# Side-chain swaps in an antibody Fv against a FeoA-like domain

The target is the ferrous iron transporter FeoA-like domain-containing protein from Clostridia.

Target sequence: MKLYEGKIGRTYIVESVLVEQKITRRLEALGVNEQTPITIMNKKGSGTLIIKVRGTRLALGRRIAEGIDMREARPDEWR

Starting Fv, numbered sequentially along each chain: VH: QVQLVQSGAEVKKPGASVKVSCKGSGYTFAELGMHWVRQAPGQRLEWIGDIIGYHGDTYYNQKFKGRVTLTVDISASTAYMELSSLRSEDTAVYYCAREYFSEDDLRGLDVWGQGTLVTVSS VL: DVVMTQSPLSLPVTPGEPASISCRSSQSLSQISLYIALNWYLQKPGQSPQLLIYGVSNRASGVPDRFSGSGSGTDFTLKISRVEAEDVGVYYCMQLTQNPLTFGQGTKVEIK

Computed backbone of the complex, before any changes:
């Protein structure tokens, strides 16, 4: 599933980041890497997605959020 | 309506642990975050950490150096904060507060519990 | 950590007069994130904090329109257009853009 398709209040695990490499490197520096948990905090009518990653709240445009593949967390990935 | 009710006051000795409960009602407990904040006498409010109920993801203030554990019991709509290796400086009122977020609305910590006084004395 | 600094720390007021409270962050909240999660709280004597303003300028439900918030970057302001006796207590700003969440020192508003 794409990150943009996630439900508010749910946490998903990053499987892959499928955007141009310059944007991928910037996302990685902000903590958006494979196997990283991301919580959907808010979706604005403009298409902007507010996420929580490693305790930080970030705003992503729809195009970027549609370029990130996610999965639901497995039971053994909860703490 | 929406309400957070905390467990009662505690008196502890240095080195002990305390576990404070916070029961939520009037909303879907699992969908929102729960934060813990404390206020020592004459001091500013200090954030302890948060937990998001559905997945149990936790984030802690590093000041507590692994002494704090946040948990939730979804079926009981109750959050818990356990603080170990208590010191006199841990004497404070401890609050739970829910983080409200939904489509187009981000209120942050909008509803607070009544507070739980924890006194650590020798 | 983002340090929040309030001014003044004590604010004696006469009922019916305006009041203004400043909150400054040690880092621009706009530069940390595109979203500014800056809130204001009132803690009345003997009570838990209550939300007044969220996201810089949005009034919480039931909060009178005499309360307003503004600001950007590092500088934020809470204004009370006409102070009433029920407005006494300690006012806190808080940022929740970046962990750890941090509060200002508080501004004690009291009737002189």

All structures here are computer models, and every effect on binding is predicted from them rather than measured.

## CDR-H3 and its neighbouring loops

The first design combines VH S102T and VH L106V. S102 uses its backbone to hydrogen-bond with target N42, and L106 rests against target N42 and I50. The pair appears to impair predicted binding, so the starting Fv remains the running best. The variant has no reliable modelled pose. Both new side chains branch close to the backbone and may constrain the loop, though neither swap can be blamed alone.

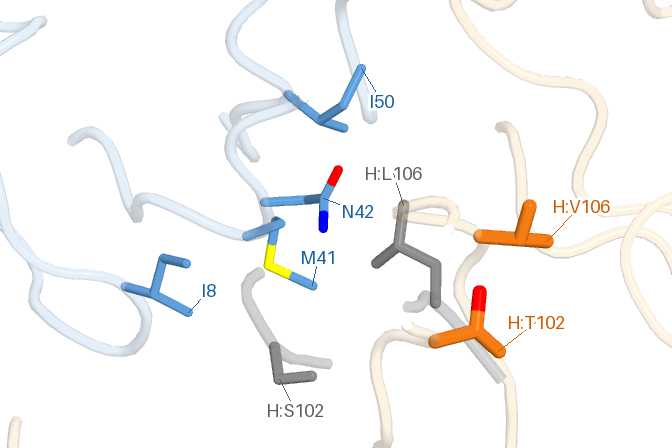
VH S102T and L106V laid onto the earlier pose near target M41, N42 and I50, with old side chains gray, new ones orange and target residues blue. Here and below, any dashes link polar atoms that lie close in one sampled model; some don't hold up in repeat predictions, and the text doesn't count them.

VH E99D shortens a side chain that forms a salt bridge with target R57. The prediction reads as a probable loss in affinity, and the complex cannot be modelled with confidence. Aspartate keeps the charge but is one methylene shorter, which suggests that the bridge depends on reach.

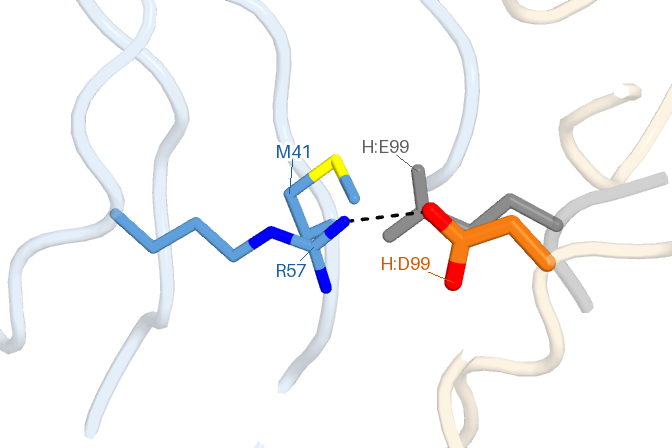
VH E99D beside target M41 and R57.

The next design pairs VH H35Y with VH G56Y, at positions that only graze target R57 and R79, respectively. Judged against the running best, it confers diminished predicted binding. No dependable pose emerges. One or both tyrosines may lack room, since a residue that makes little contact can still sit in a tight space.

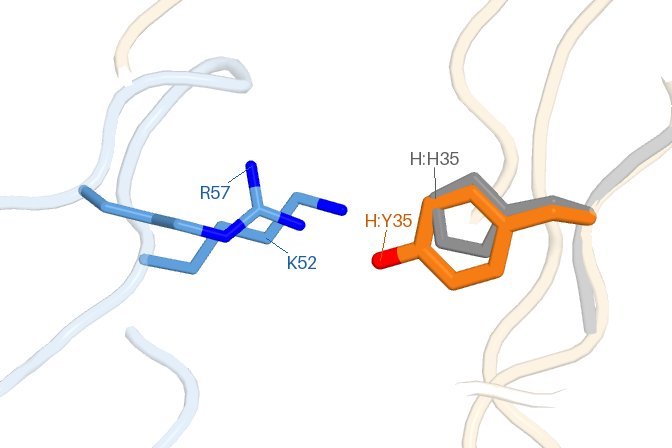
VH H35Y laid onto the earlier pose, with target K52 and R57.

VL L101D places an acid in CDR-L3, where leucine lightly brushes target R57. With the running best as reference, predicted affinity decreases. The model offers no trustworthy arrangement, and so no evidence of a new salt bridge. A plausible reason is that stripping water from the carboxylate costs more than the nearby arginine repays.

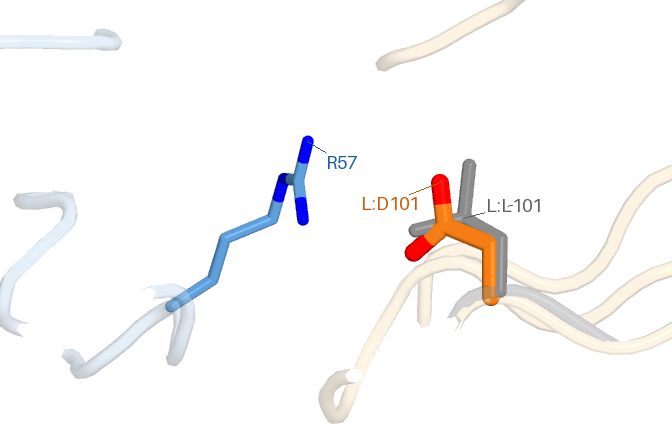
VL L101D laid onto the earlier pose, next to target R57.

VH F101L and VL Y35F come together. The phenylalanine lies against target I8 and M41, while the tyrosine just reaches target I50. If tested, this design is expected to come out behind the running best. Its contacts are uncertain. Leucine may cover the nonpolar patch less well than a flat ring, but the missing tyrosine hydroxyl could also matter.

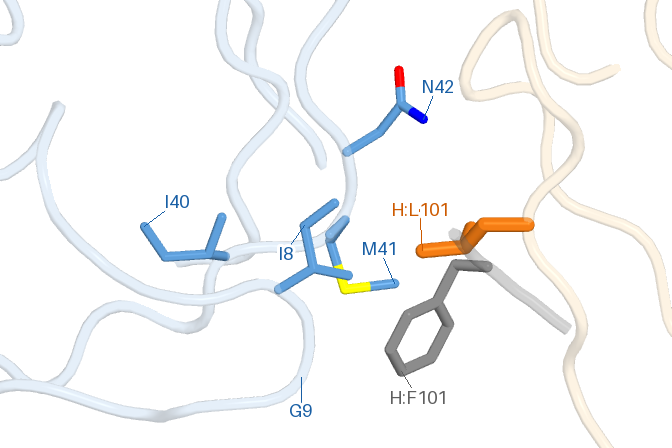
VH F101L laid onto the earlier pose, among target I8, G9 and M41.

Another design joins VH Y59H to VH D104E. Y59 leans on target K52, R54 and G55, and D104 hydrogen-bonds to the backbone of target G45. Given these swaps, the Fv is predicted to bind worse, and no convincing pose is found. A smaller ring might lose packing, or a longer acid might misplace the hydrogen bond.

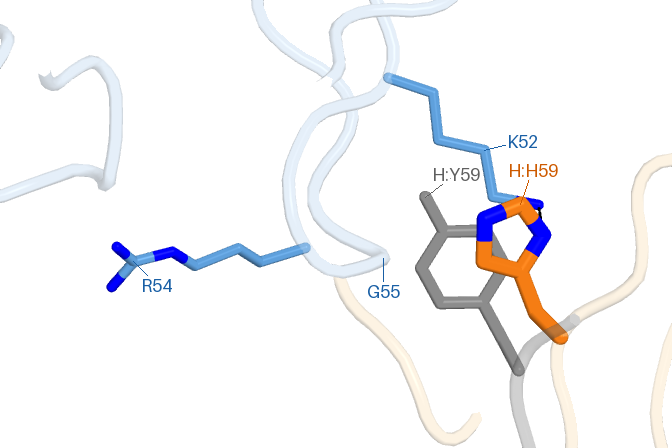
VH Y59H with target K52, R54 and G55.

VH E103Y replaces a glutamate in marginal contact with target I8, N42 and K43. In the model, the swap appears to impair binding. There is no secure pose to explain why, although removing a negative charge near a target lysine may sacrifice some attraction.

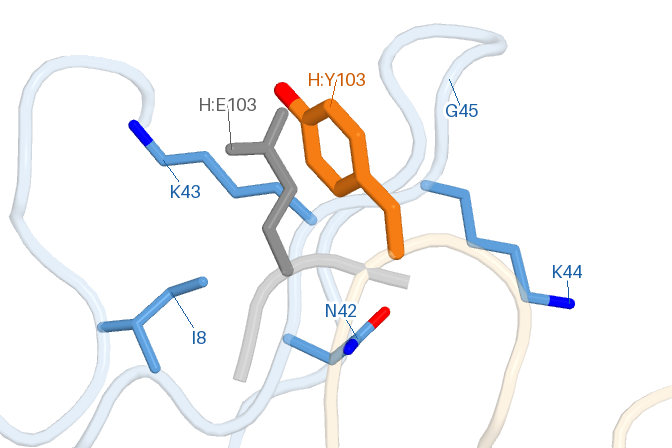
VH E103Y near target I8, N42, K43 and K44.

VL Q98L alters a residue that skims target G55 and T56. The likely reading is no real difference in predicted affinity, and the swap is not kept. Leucine only brushes target T56. Elsewhere, hydrogen bonds from VL S33 to target R57 and VL N99 to target G55 give way to backbone bonds from VL S33 to target A59 and VL Y35 to target R57. The side chain at VL 98 probably contributes little.

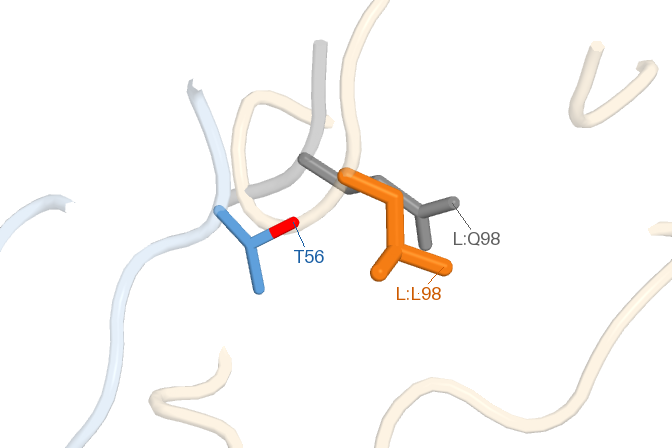
VL Q98L beside target T56.

## CDR-H2 and the VL loops

VH H55N is combined with VH S102R. H55 sits against target R10, T11 and W78, and S102 has its backbone bond to target N42. Compared with the running best, the pair confers weaker computed binding, with no well-defined pose. Asparagine may lose the ring's packing, or arginine may be unwelcome near target K43 and K44. Neither swap tried at VH S102 is made alone, so that position's preference stays unclear.

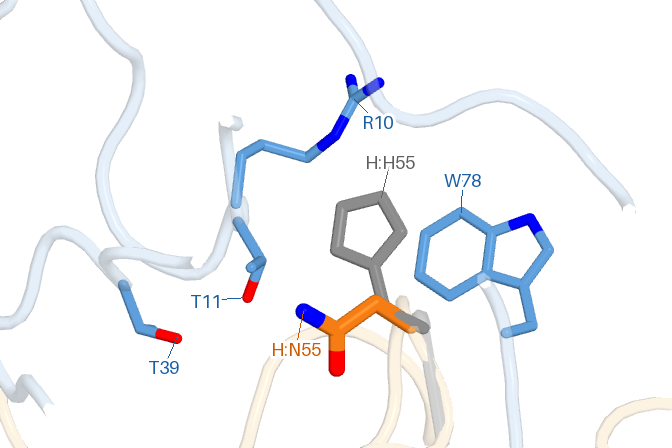
VH H55N laid onto the earlier pose, with target R10, T11 and W78.

VH D57L replaces an aspartate that hydrogen-bonds to target T11. Predicted affinity increases greatly, and this design becomes the running best. The leucine settles against target P37 and W78. Nearby, VH Y54 gains contact with target P75, while VH H55 meets target A73 and bonds to the backbone of target R74. VH D104 loses its bond to target G45. Proline and tryptophan offer nonpolar rings, which probably suit leucine better than a charged group and help the loop engage the target's C-terminal tail.

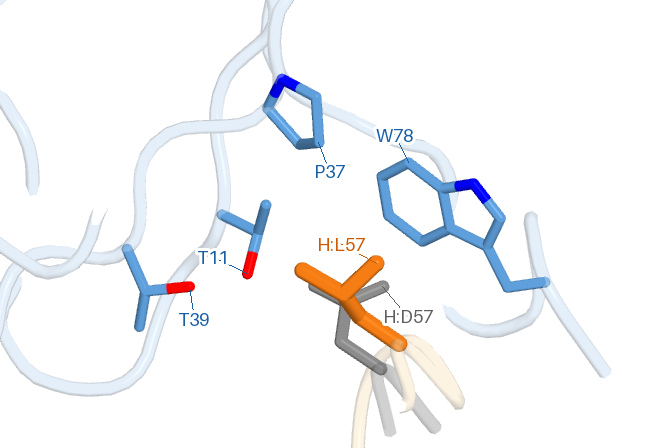
VH D57L among target T11, P37, T39 and W78.

On that background comes VL S33F, in CDR-L1. The serine hydrogen-bonds to the backbone of target R57 and touches target L58. If tested, the design is expected to finish far ahead, and it becomes the running best. The ring lies against the target's helical residues R26, L27, L30 and I64 and its strand residue L60, while the F33 backbone pairs with target A59. VL I32 now meets target R26, and backbone bonds link VL Y35 to target R57 and VH H55 to target R79. Burying this largely hydrophobic patch probably outweighs the contacts lost between VH Y59 and target G55 and between VH F101 and target I8.

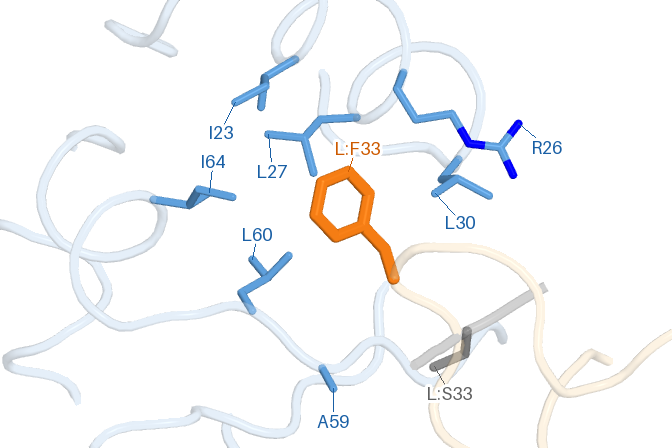
VL S33F, with the old binder laid onto the new pose, among target I23, R26, L27, L30, L60 and I64.

The next design combines VH H35D and VL L96Y. H35 now grazes target K52, while L96 both rests on target R57 and bonds to it through the backbone. With these swaps, the Fv is predicted to bind far worse. D35 makes no stable target contact, and Y96 keeps the hydrogen bond but loses the packing. VH H55 also loses backbone bonds to target P75 and R79, although VH Y59 regains target G55. Tyrosine may fit poorly beside the arginine, or aspartate may disturb the support beneath the loops.

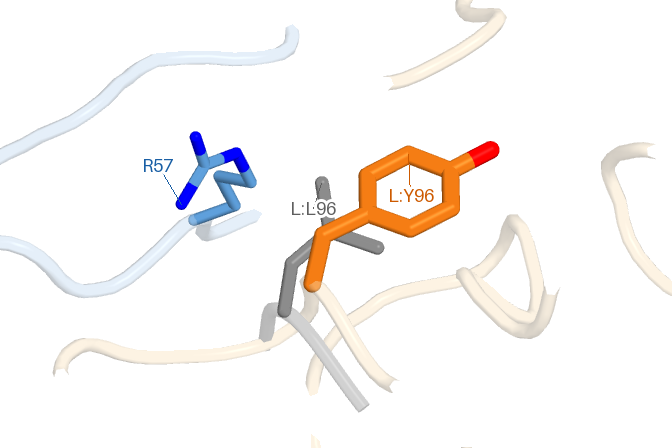
VL L96Y next to target R57.

VL Y35V shrinks a residue that spans target I50, R57, L58 and A59 and pairs with the R57 backbone. The swap appears to impair modelled binding. Valine keeps the same partners, so the local contacts do not explain the result. Farther away, VH G53 and Y54 lose their bonds to target R79 and Y54 leaves target P75, while VH Y59 regains target G55. The larger ring may help set the angle of the whole Fv.

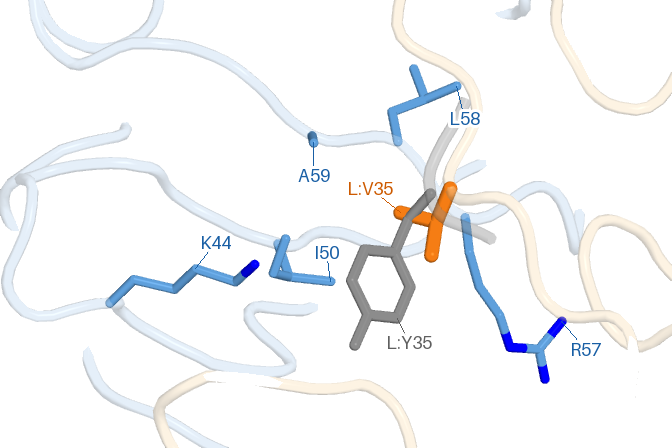
VL Y35V with target I50, R57, L58 and A59.

## CDR-H2 between target K52 and the C-terminal tail

VH D50Y replaces the salt-bridge partner of target K52. The prediction points to a probable large loss in affinity, and no credible pose remains. Tyrosine removes the complementary charge and adds bulk, and either could disrupt the fit around the lysine.

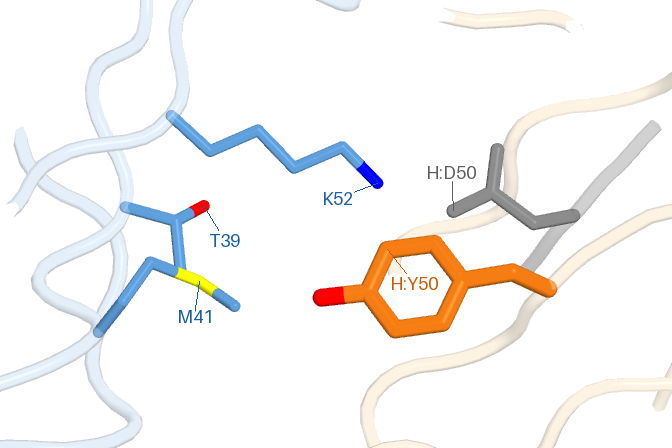
VH D50Y near target T39, M41 and K52.

VH G53A adds a methyl group where the glycine backbone bonds to target R79. Judged against the running best, it confers essentially no change in predicted binding and is not kept. Alanine retains only a glancing contact with R79, and VH Y59 regains target G55. The hydrogen bond may be worth little, or the changes may offset each other.

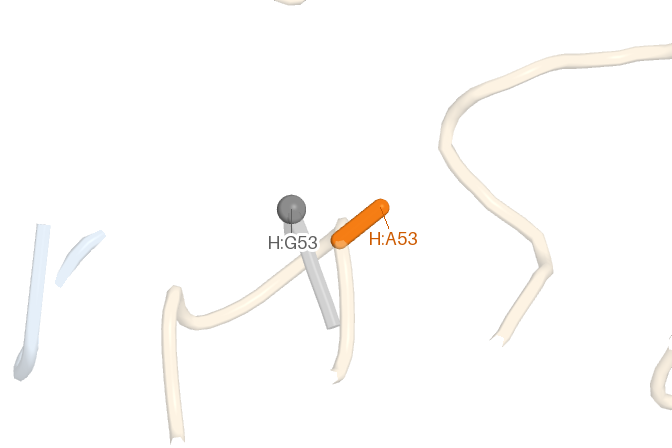
VH G53A, with no target residue close enough to be drawn.

VH G53R puts a long, charged side chain on the same backbone partner of target R79. Relative to the running best, computed affinity decreases. That bond survives, but VH H55 loses its backbone pairing with R79. Since alanine is tolerated, arginine's size or its positive charge near an arginine-bearing tail is the likelier problem.

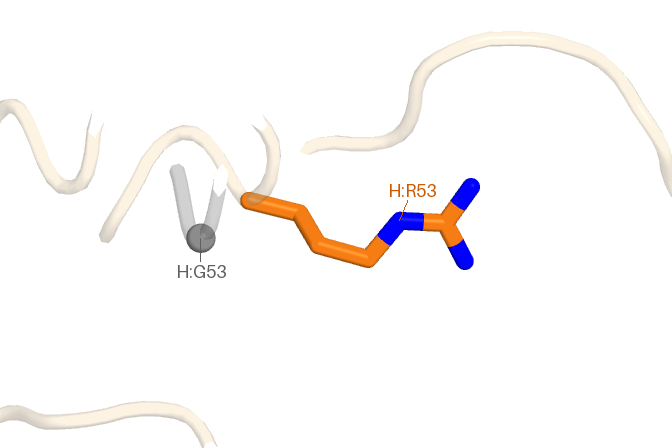
VH G53R, with no target residue within drawing range.

VH G53P is paired with VL N99A. G53 bonds to target R79, and N99 lies against target G55, their backbones hydrogen-bonded. In a test, this design is expected to come out ahead, and both swaps join the running best. Each position keeps its contacts, while VH Y59 shifts its packing from target K52 to G55. These contacts do little to explain the gain. Proline may stiffen CDR-H2 in a useful shape, or alanine may shed an unneeded polar group, but neither effect is isolated.

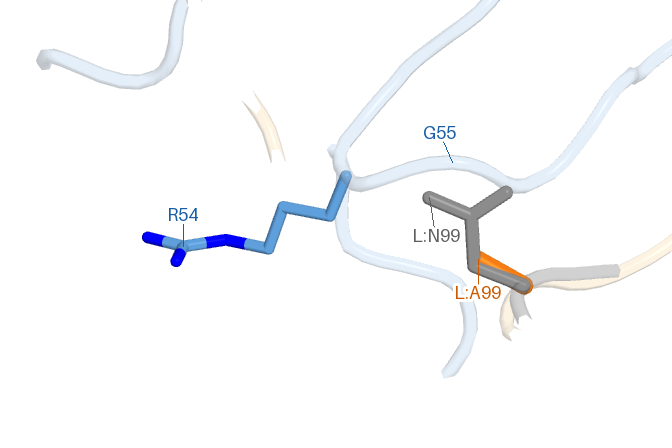
VL N99A beside target R54 and G55.

VH Y54F removes the hydroxyl from a residue that contacts target R10 and P75 and bonds through its backbone to target R79. Given this swap, the Fv is predicted to bind about the same, so tyrosine stays. Phenylalanine preserves these interactions, suggesting that the ring and backbone do the work.

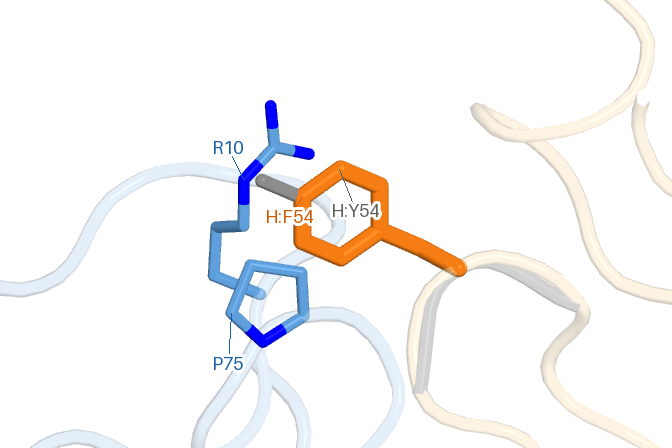
VH Y54F with target R10 and P75.

## The whole interface

The best design overall carries VH G53P, VH D57L, VL S33F and VL N99A. Its interface is modelled with confidence, and its predicted binding is far better than that of the starting Fv.

Final sequence: VH: QVQLVQSGAEVKKPGASVKVSCKGSGYTFAELGMHWVRQAPGQRLEWIGDIIPYHGLTYYNQKFKGRVTLTVDISASTAYMELSSLRSEDTAVYYCAREYFSEDDLRGLDVWGQGTLVTVSS VL: DVVMTQSPLSLPVTPGEPASISCRSSQSLSQIFLYIALNWYLQKPGQSPQLLIYGVSNRASGVPDRFSGSGSGTDFTLKISRVEAEDVGVYYCMQLTQAPLTFGQGTKVEIK

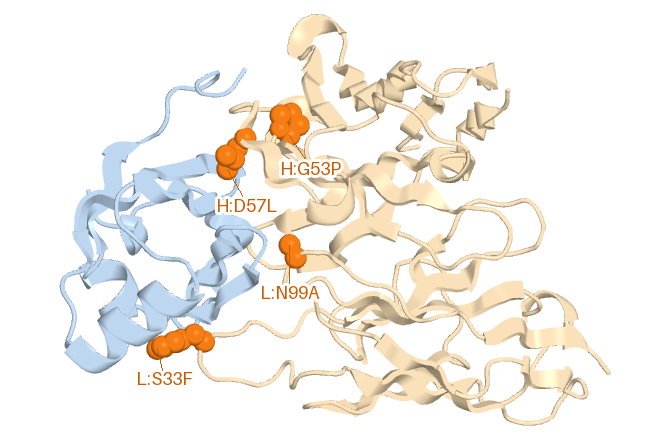
The final complex, with the target pale blue, the binder pale orange and side chains that differ from the start as orange spheres.

The predictions most clearly favor hydrophobic side chains at two sites: leucine at VH 57 against target P37 and W78, and phenylalanine at VL 33 against the patch around target L27, L30, L60 and I64. For target K52 and R57 they favor acids, with aspartate at VH 50 and the longer glutamate at VH 99.

Around these anchors, they favor tyrosine over valine at VL 35, keep glutamate at VH 103, and accept either tyrosine or phenylalanine at VH 54. Paired swaps give less certain support for retaining VH H55, Y59, F101 and L106 and VL L96, and for combining VH P53 with VL A99. In the model, the VL loops hold target G55, R57 and A59 through backbone hydrogen bonds, so their shape is probably worth preserving.

The predictions argue against removing or shortening the salt-bridging acids, placing aspartate at VL 101 or arginine at VH 53, and assuming that a lightly contacting position will benefit from a large aromatic ring.